# Antibody Fv mutations against a Mop domain-containing protein

Target, a Mop domain-containing protein from Campylobacterales: MNRLKGTVTAISHSGELSLVDVACEGTSLSAFVLEAPEQAPFIRIGNDVWILFKETEVSIAKDFSGELSLRNRFESRITKIRTGELLTELTLDFNGTSIVSIISRRSSDRMGLKVGDQVTGLVKANEITLMEAG

Starting Fv, numbered sequentially along each chain: VH: QVELVQSGAEVKKPGESLKISCKGSGYSFTMSTIGWVRQAPGKGLEWMGIIHPGNSWTRYSPSFQGQVTISADKSISTAYLQWSSLKASDTAMYYCATVDYHSLALDYWGQGTLVTVSS VL: DIALTQPASVSGSPGQSITISCTGTSSNIGGNNFISWYQQHPGKAPKLMIYDVSSRPSGVSNRFSGSKSGNTASLTISGLQAEDEADYYCSSVGSNYLTTVFGGGTKLTVL

Predicted complex (target, then binder):
């Protein structure tokens, strides 16, 4: 589980659905929250939150240009690669913070990923969970 | 296309009240943040504060806390900057601008409202 | 919060490249990418020229480029033209991301 700390900067509501913008490590992230405000009172502009997302939900782009619907983008450098038979685990340096991505071995081989490569980690807004930071 | 239209120039005396406006169109007013920026004659840009009209959240620069009131009326897509008692030092150009949720940059600007305070 | 430091003025001849610096701290320049540049002609509202350190809005010439090294952000204007004569402001965010900090501004003169 990836865990980053951020500050809530904007909140947009549509019924029980909220789009929450969070500043984290000098960049902006977005998360959908499907909870009543009473059940997540810690989501307030100016509050610190934990940003949680699974390693398997971190997609990798390399040398890509174009439009992507994935809202959360982590411009990173690969610092470590661990390869199994079916999966590859990538450790990314994102502005001094580590993010882990797990992708298929076929993908990492096809992309020619190596330690030191500049890549973009990608996570959809609906794959992020926000938690209260103490 | 995003457009911010500000109210016209004002000439006031010290001690008078004033409320200037910034009307937005071409975007979702309640899902965007509006910032206010002051520019005294011959001086640089000063950030005054922000409002998120959807949540009625405001944040002021420490330099302007208690000096002005930032508000909005979402039914008419309008943000306001208000003084209860103007000072000569309030003479400046006042801009409103949208704050981009991603870059936090001031991406679209109003034309400005010149406020002149003199005896 | 700490003001961003810009030179008061810079000048260049048509066709030259010039660079405007914006120096801050590790918290407002070195450690974040919420860095923007604005151009302001006399009597006009500021215009966003660069955001996210180096990105250009649609319609902004690629003669304008942004970069960052350490605690200094830079705006570079290549192929300088008379219309580039204006005031230029850098900006960043405060440590809580809810405040904006402007540099003092730089007057660019095209000789």
């Amino acid at each position: 589980m990836n865990r980053l700390k951020g500050t809530v900067t904007a909140i947009s509501h549509s019924g029980e659905l909220s789009l929450v913008d969070v500043a984290c490590e000098g960049t902006s992230l977005s998360a959908f929250v499907l909870e009543a405000p009473e059940q997540a009172p810690f989501i307030r502009i100016g509050n610190d939150v934990w940003i949680l997302f699974k390693e398997t939900e971190v997609s990798i782009a390399k040398d890509f240009s174009g439009e992507l619907s994935l809202r959360n983008r982590f411009e990173s450098r690969i610092t470590k690669i661990r390869t199994g038979e079916l999966l590859t685990e990538l450790t990314l340096d994102f502005n001094g913070t580590s993010i882990v991505s797990i992708i298929s071995r076929r993908s990492s081989d096809r992309m020619g990923l190596k330690v030191g490569d500049q890549v973009t980690g990608l996570v959809k807004a609906n794959e992020i969970t926000l938690m209260e930071a103490g | 296309q995003v457009e911010l239209v500000q109210s016209g120039a004002e000439v006031k005396k010290p001690g008078e009240s004033l409320k200037i406006s910034c009307k937005g169109s071409g975007y979702s007013f309640t899902m965007s943040t509006i910032g206010w920026v002051r520019q005294a004659p011959g001086k640089g840009l000063e950030w005054m504060g922000i409002i998120h009209p959807g949540n009625s959240w405001t944040r002021y620069s420490p330099s302007f806390q208690g000096q002005v009131t930032i508000s909005a009326d979402k039914s008419i897509s309008t943000a306001y900057l208000q003084w209860s008692s103007l000072k000569a030092s309030d003479t400046a150009m006042y801009y409103c601008a949208t704050v981009d949720y991603h870059s936090l940059a001031l991406d679209y600007w109003g034309q400005g409202t010149l406020v002149t305070v003199s005896s | 919060d700490i003001a961003l430091t810009q030179p008061a003025s810079v000048s260049g001849s048509p066709g030259q490249s010039i660079t405007i610096s914006c120096t801050g701290t590790s918290s407002n320049i070195g450690g974040n990418n919420f860095i923007s540049w604005y151009q302001q002609h006399p009597g006009k509202a500021p215009k966003l020229m660069i955001y996210d350190v180096s990105s250009r809005p649609s319609g902004v010439s690629n003669r304008f480029s942004g970069s960052k090294s350490g605690n200094t952000a830079s705006l570079t204007i290549s192929g300088l033209q008379a219309e580039d004569e204006a005031d230029y402001y850098c900006s960043s965010v405060g440590s809580n991301y809810l405040t904006t900090v402007f540099g003092g501004g730089t007057k660019l003169t095209v000789l």

All structures and binding effects here come from computation, with nothing measured in the lab.

## Step 1: heavy-chain H102N and light-chain F34T

This pair is predicted to bind far worse. In the parent sequence, CDR-H3 residue H102 rests against target S28 and hydrogen-bonds to it through its own backbone, while F34 in CDR-L1 covers target A23, G26, T27 and S28. Threonine probably cannot cover that patch, but the variant has no reliable pose, and either mutation could be responsible.

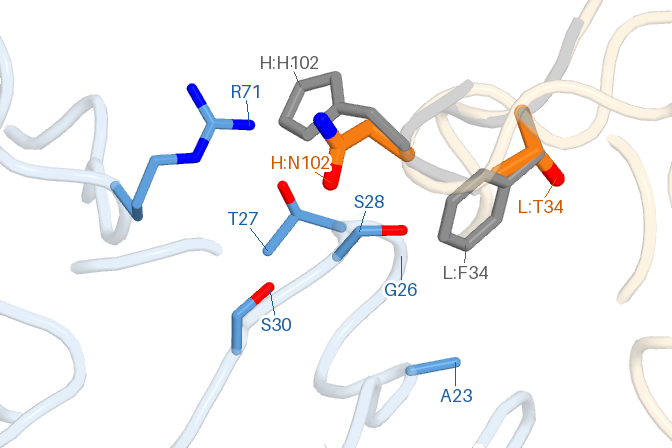
Heavy-chain H102N and light-chain F34T overlaid on the parent pose (old side chains gray, new orange), with target A23, G26, T27 and S28 in blue. Here and below, any dashes link polar atoms that lie close in one sampled model; some don't hold up in repeat predictions, and the text doesn't count them.

## Step 2: light-chain N33L

Expect a much weaker binder from this CDR-L1 mutation. N33 makes a backbone-to-backbone hydrogen bond with target G26, and the variant cannot be placed confidently. Leucine has the same backbone groups, so that contact alone is no explanation. Perhaps asparagine helps shape the loop.

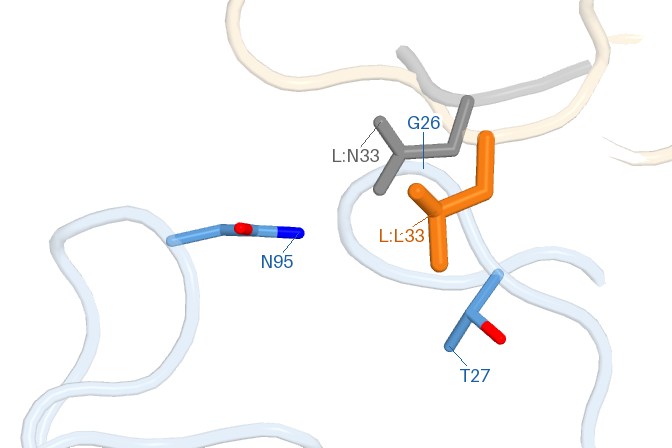
Light-chain N33L near target G26, T27 and N95.

## Step 3: light-chain N33R and F34Y

Predicted binding is far worse, and no dependable pose emerges. Both original residues meet the target loop at G26. A long, charged arginine or an added ring hydroxyl may fit poorly so close to the target backbone.

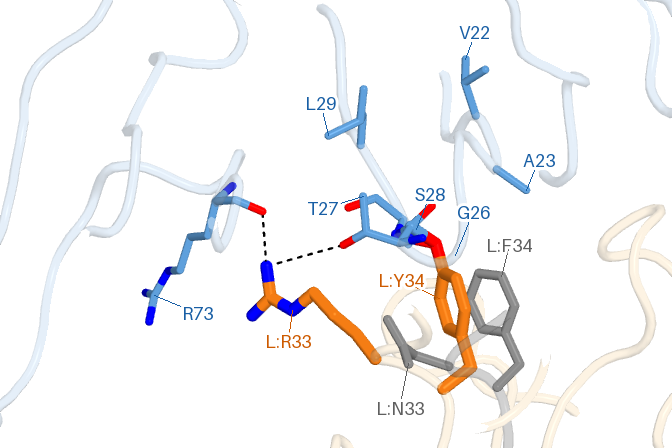
Light-chain N33R and F34Y beside target A23, G26, T27 and S28.

## Step 4: heavy-chain Y101H

This CDR-H3 mutation is predicted to bind far better, and the variant becomes the parent sequence. Tyrosine lies against target D21 and R71 and hydrogen-bonds to R71, whereas histidine sits against the target strand at A10. The smaller ring may fit more easily, or avoid shielding charged residues from water. Giving up a hydrogen bond need not be costly.

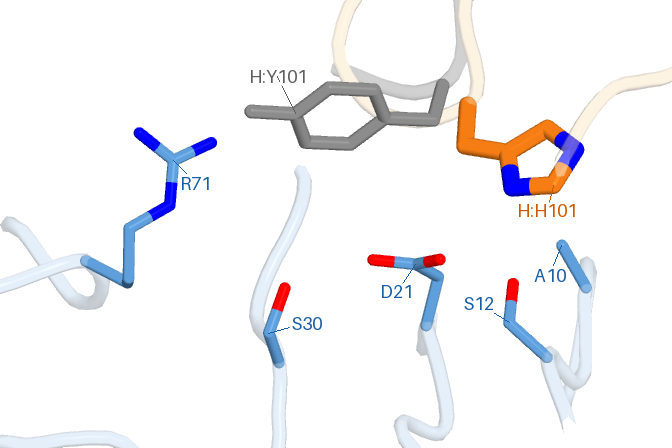
Heavy-chain Y101H with target A10, D21 and R71.

## Step 5: heavy-chain P53I and W57Y

Together these CDR-H2 mutations are expected to give a stronger binder, and both are carried forward. Position 53 has no stable target contact before or after, and tyrosine leans on target I45 as tryptophan does. The contacts leave the gain unexplained, although replacing proline could relax the loop.

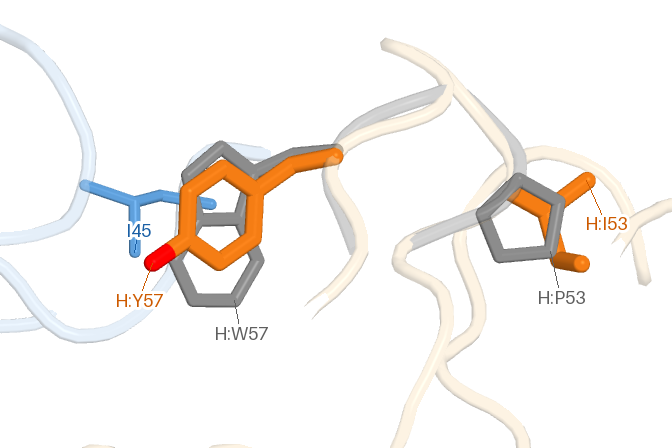
Heavy-chain P53I and W57Y with target I45.

## Step 6: light-chain F34M and L98A

The variant is predicted to bind much worse than the new parent sequence. It lacks both the ring covering target A23 and G26 to S28 and the CDR-L3 leucine that grazes target V8, T9, I45 and G46. Lost nonpolar packing is a plausible cause, though there is no trustworthy pose to inspect.

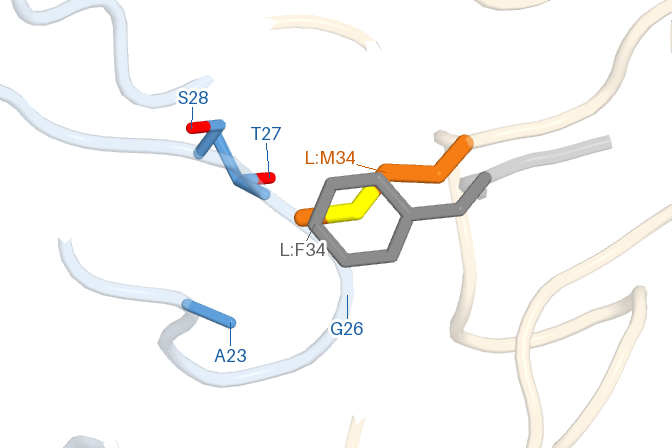
Light-chain F34M with target A23, G26, T27 and S28.

## Step 7: heavy-chain H102S

Predicted binding is about the same, so the parent sequence stays. Serine loses histidine's packing against target S28 but preserves the backbone hydrogen bond to it. The ring therefore seems dispensable here.

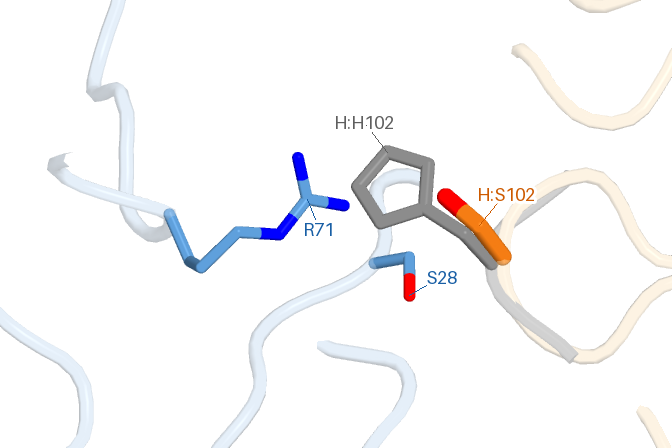
Heavy-chain H102S beside target S28 and R71.

## Step 8: heavy-chain H102T and light-chain G31N

This pair is expected to bind about as well as the parent sequence and is not kept. Threonine retains the backbone bond to target S28 and adds a hydrogen bond to target R71. Position 31 in CDR-L1 only brushes target E25 and G26 either way. The extra bond brings no evident gain, perhaps because it replaces bonds to water.

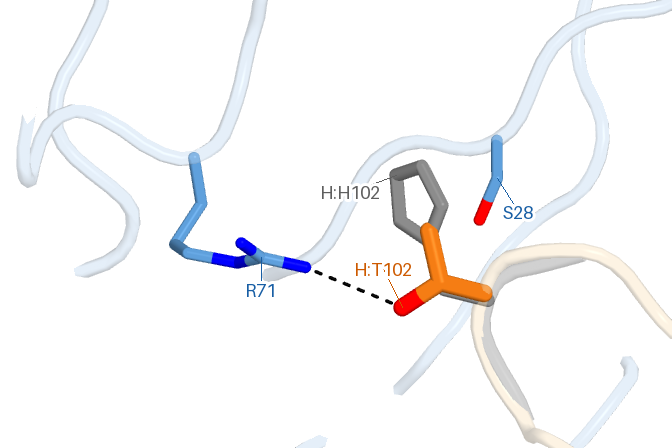
Heavy-chain H102T beside target S28 and R71.

## Step 9: heavy-chain Y57V and light-chain F34L

The prediction is a far weaker binder. Valine still meets target I45, and heavy-chain R59 gains a hydrogen bond to that residue's backbone. Leucine, however, keeps only target T27 from the patch under F34. This suggests that a broad, flat ring matters beyond being hydrophobic, though Y57V may share the blame.

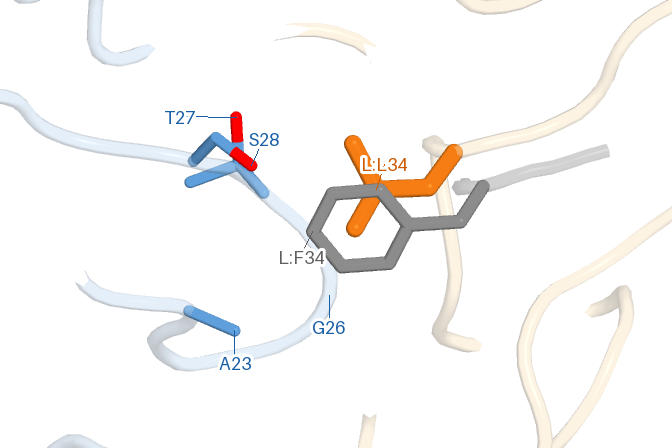
Light-chain F34L with target A23, G26, T27 and S28.

## Step 10: light-chain N32H

This CDR-L1 mutation is predicted to bind far worse. Both residues merely skim target G26, and light-chain L98 even settles more firmly against target I45. The contacts do not account for the drop; a bulkier ring may strain the antibody loop.

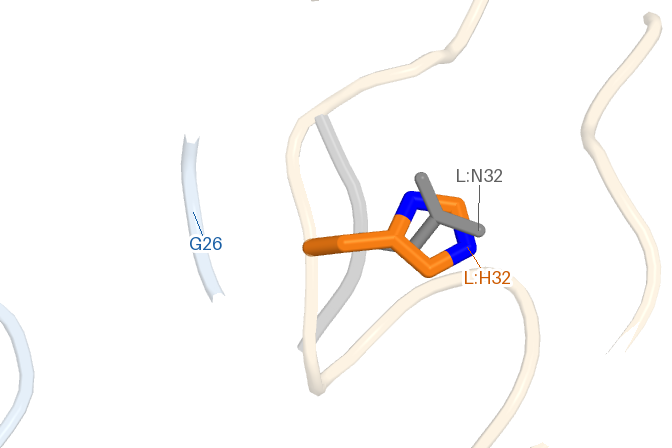
Light-chain N32H near target G26.

## Step 11: heavy-chain H101N and light-chain Y97S

A much weaker binder is expected. Asparagine still reaches target A10, but serine in CDR-L3 loses tyrosine's hold on target A23, and heavy-chain H52 comes off target A10. New contacts apparently fail to compensate: heavy-chain Y57 and L104 meet target G46 and T9 respectively, and light-chain S95 hydrogen-bonds to the target G26 backbone. The missing tyrosine ring is a reasonable suspect, but its effect is not isolated.

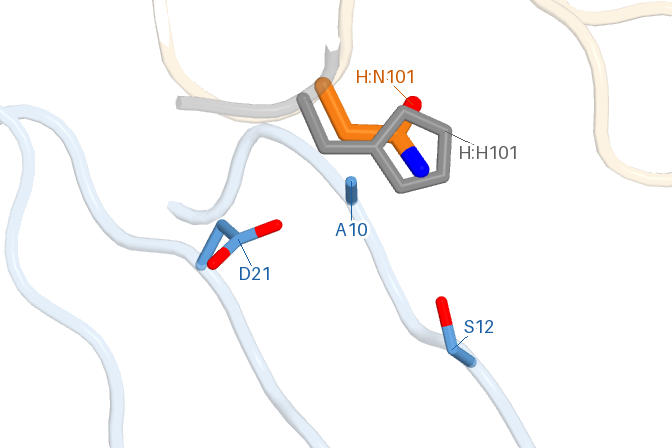
Heavy-chain H101N with target A10, S12 and D21.

## Step 12: heavy-chain H52T and light-chain F34L

This combination is predicted to bind much worse. In the parent sequence, H52 in CDR-H2 lies against target A10 and I45, while F34 covers the patch around target G26. Replacing both rings with branched side chains may loosen both chains at once, and the variant's placement is uncertain.

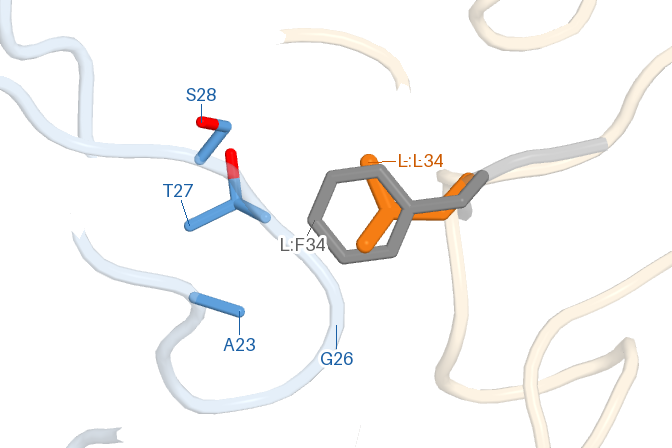
Light-chain F34L near target A23, G26, T27 and S28.

## Step 13: heavy-chain N55D

Expected binding is essentially unchanged, and the parent sequence keeps N55. Either CDR-H2 residue makes only glancing contact with target I11 and I45. A negative charge seems tolerated, but offers nothing at this side-chain length.

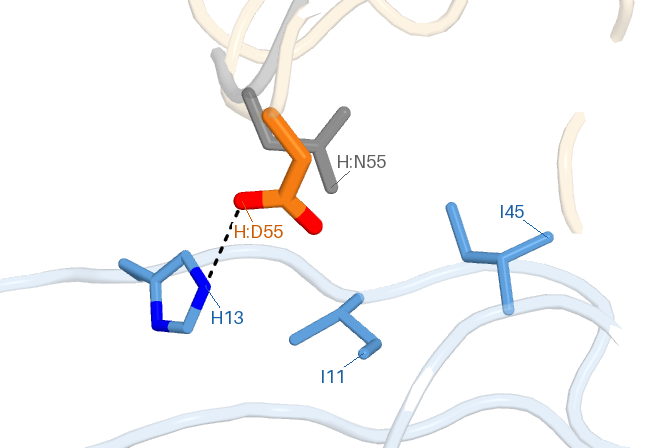
Heavy-chain N55D with target I11, H13 and I45.

## Step 14: heavy-chain Y57P and light-chain Y97N

These mutations are predicted to make binding far worse. Proline hardly reaches target I45, asparagine loses target A23, and the Fv shifts. Heavy-chain H52 leaves target A10, while heavy-chain L104 and light-chain S95 pick up target T9 and A23 respectively. Both tyrosines may help seat the antibody, and proline could also distort CDR-H2.

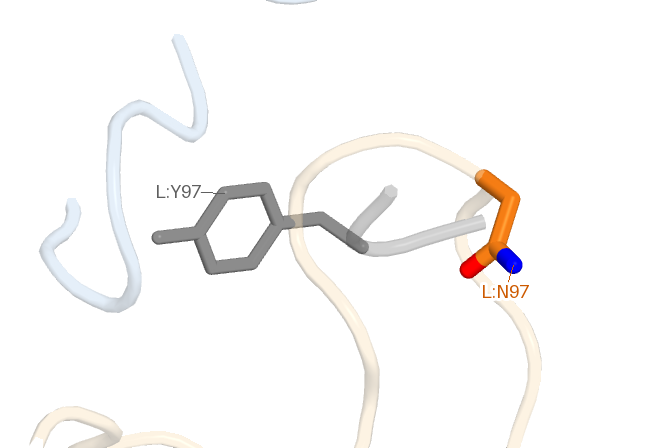
Light-chain Y97N with the parent overlaid on the new pose and no target residue near enough to draw.

## Step 15: light-chain Y97H and L98I

This CDR-L3 pair is expected to be a weaker binder. Histidine maintains the contact with target A23, and isoleucine trades leucine's scattered light contacts for firmer packing on target T9. The contacts give no clear cause. Keeping a ring at 97 may be why the loss is milder than in steps 11 and 14, although the partner mutations differ.

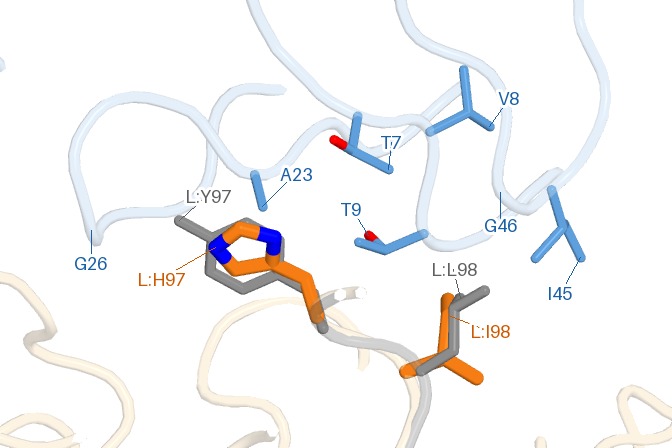
Light-chain Y97H and L98I with target T9, A23, G26 and I45.

## Step 16: heavy-chain M31N and N55E

The pair is predicted to bind better, and both mutations are kept. In CDR-H1, methionine only grazes target S12 to S14, whereas asparagine fits against S12 and H13 and hydrogen-bonds to the H13 backbone. Glutamate firms up the faint contacts with target I11 and I45 and hydrogen-bonds to target H13. Heavy-chain H52 also regains a bond to the target I11 backbone seen in the starting Fv.

Since N55D changes little, glutamate's extra reach may matter more than charge alone, but neither mutation can be credited separately.

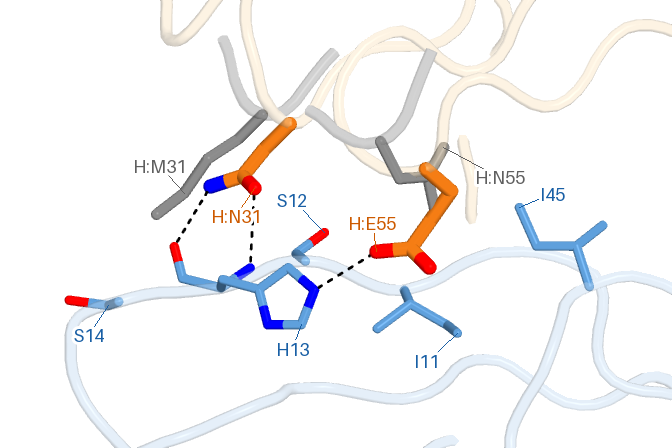
Heavy-chain M31N and N55E with target I11, S12, H13 and I45.

## The resulting Fv

The best design carries heavy-chain M31N, P53I, N55E, W57Y and Y101H with an unchanged light chain, and is predicted to bind far better than the start.

Its sequence: VH: QVELVQSGAEVKKPGESLKISCKGSGYSFTNSTIGWVRQAPGKGLEWMGIIHIGESYTRYSPSFQGQVTISADKSISTAYLQWSSLKASDTAMYYCATVDHHSLALDYWGQGTLVTVSS VL: DIALTQPASVSGSPGQSITISCTGTSSNIGGNNFISWYQQHPGKAPKLMIYDVSSRPSGVSNRFSGSKSGNTASLTISGLQAEDEADYYCSSVGSNYLTTVFGGGTKLTVL

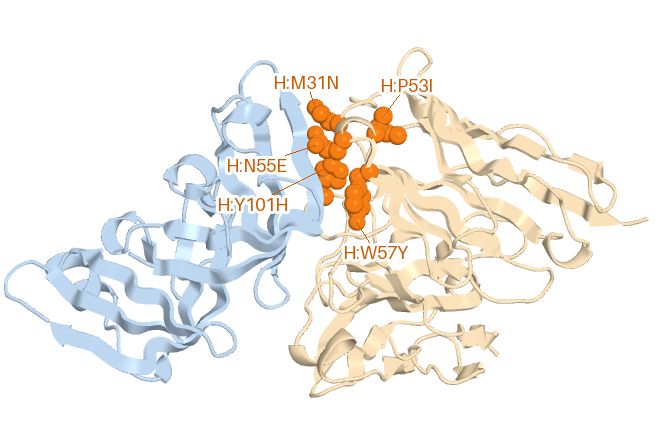
The final complex, with the target pale blue, the Fv pale orange and the mutated side chains as orange spheres.

## What this target wants

Along target A10 to H13 and nearby I45, the predictions favor polar heavy-chain residues that also pack well. Histidine over tyrosine at 101 is the clearest case, followed by N31 and E55 as a pair. Heavy-chain H52 and Y57 supply rings against target I45, with Y57 favored together with I53. Heavy-chain 102 holds target S28 through its backbone and accepts histidine, serine or threonine.

Around target A23 to S28, the predictions favor keeping light-chain N32, N33, F34 and Y97, with L98 against target T9. Avoid bulkier replacements for those asparagines, since N32H and N33L each sharply reduce predicted binding. Every variant changing F34 or Y97 also fares worse, always alongside another mutation, so keeping both aromatic residues is the cautious choice.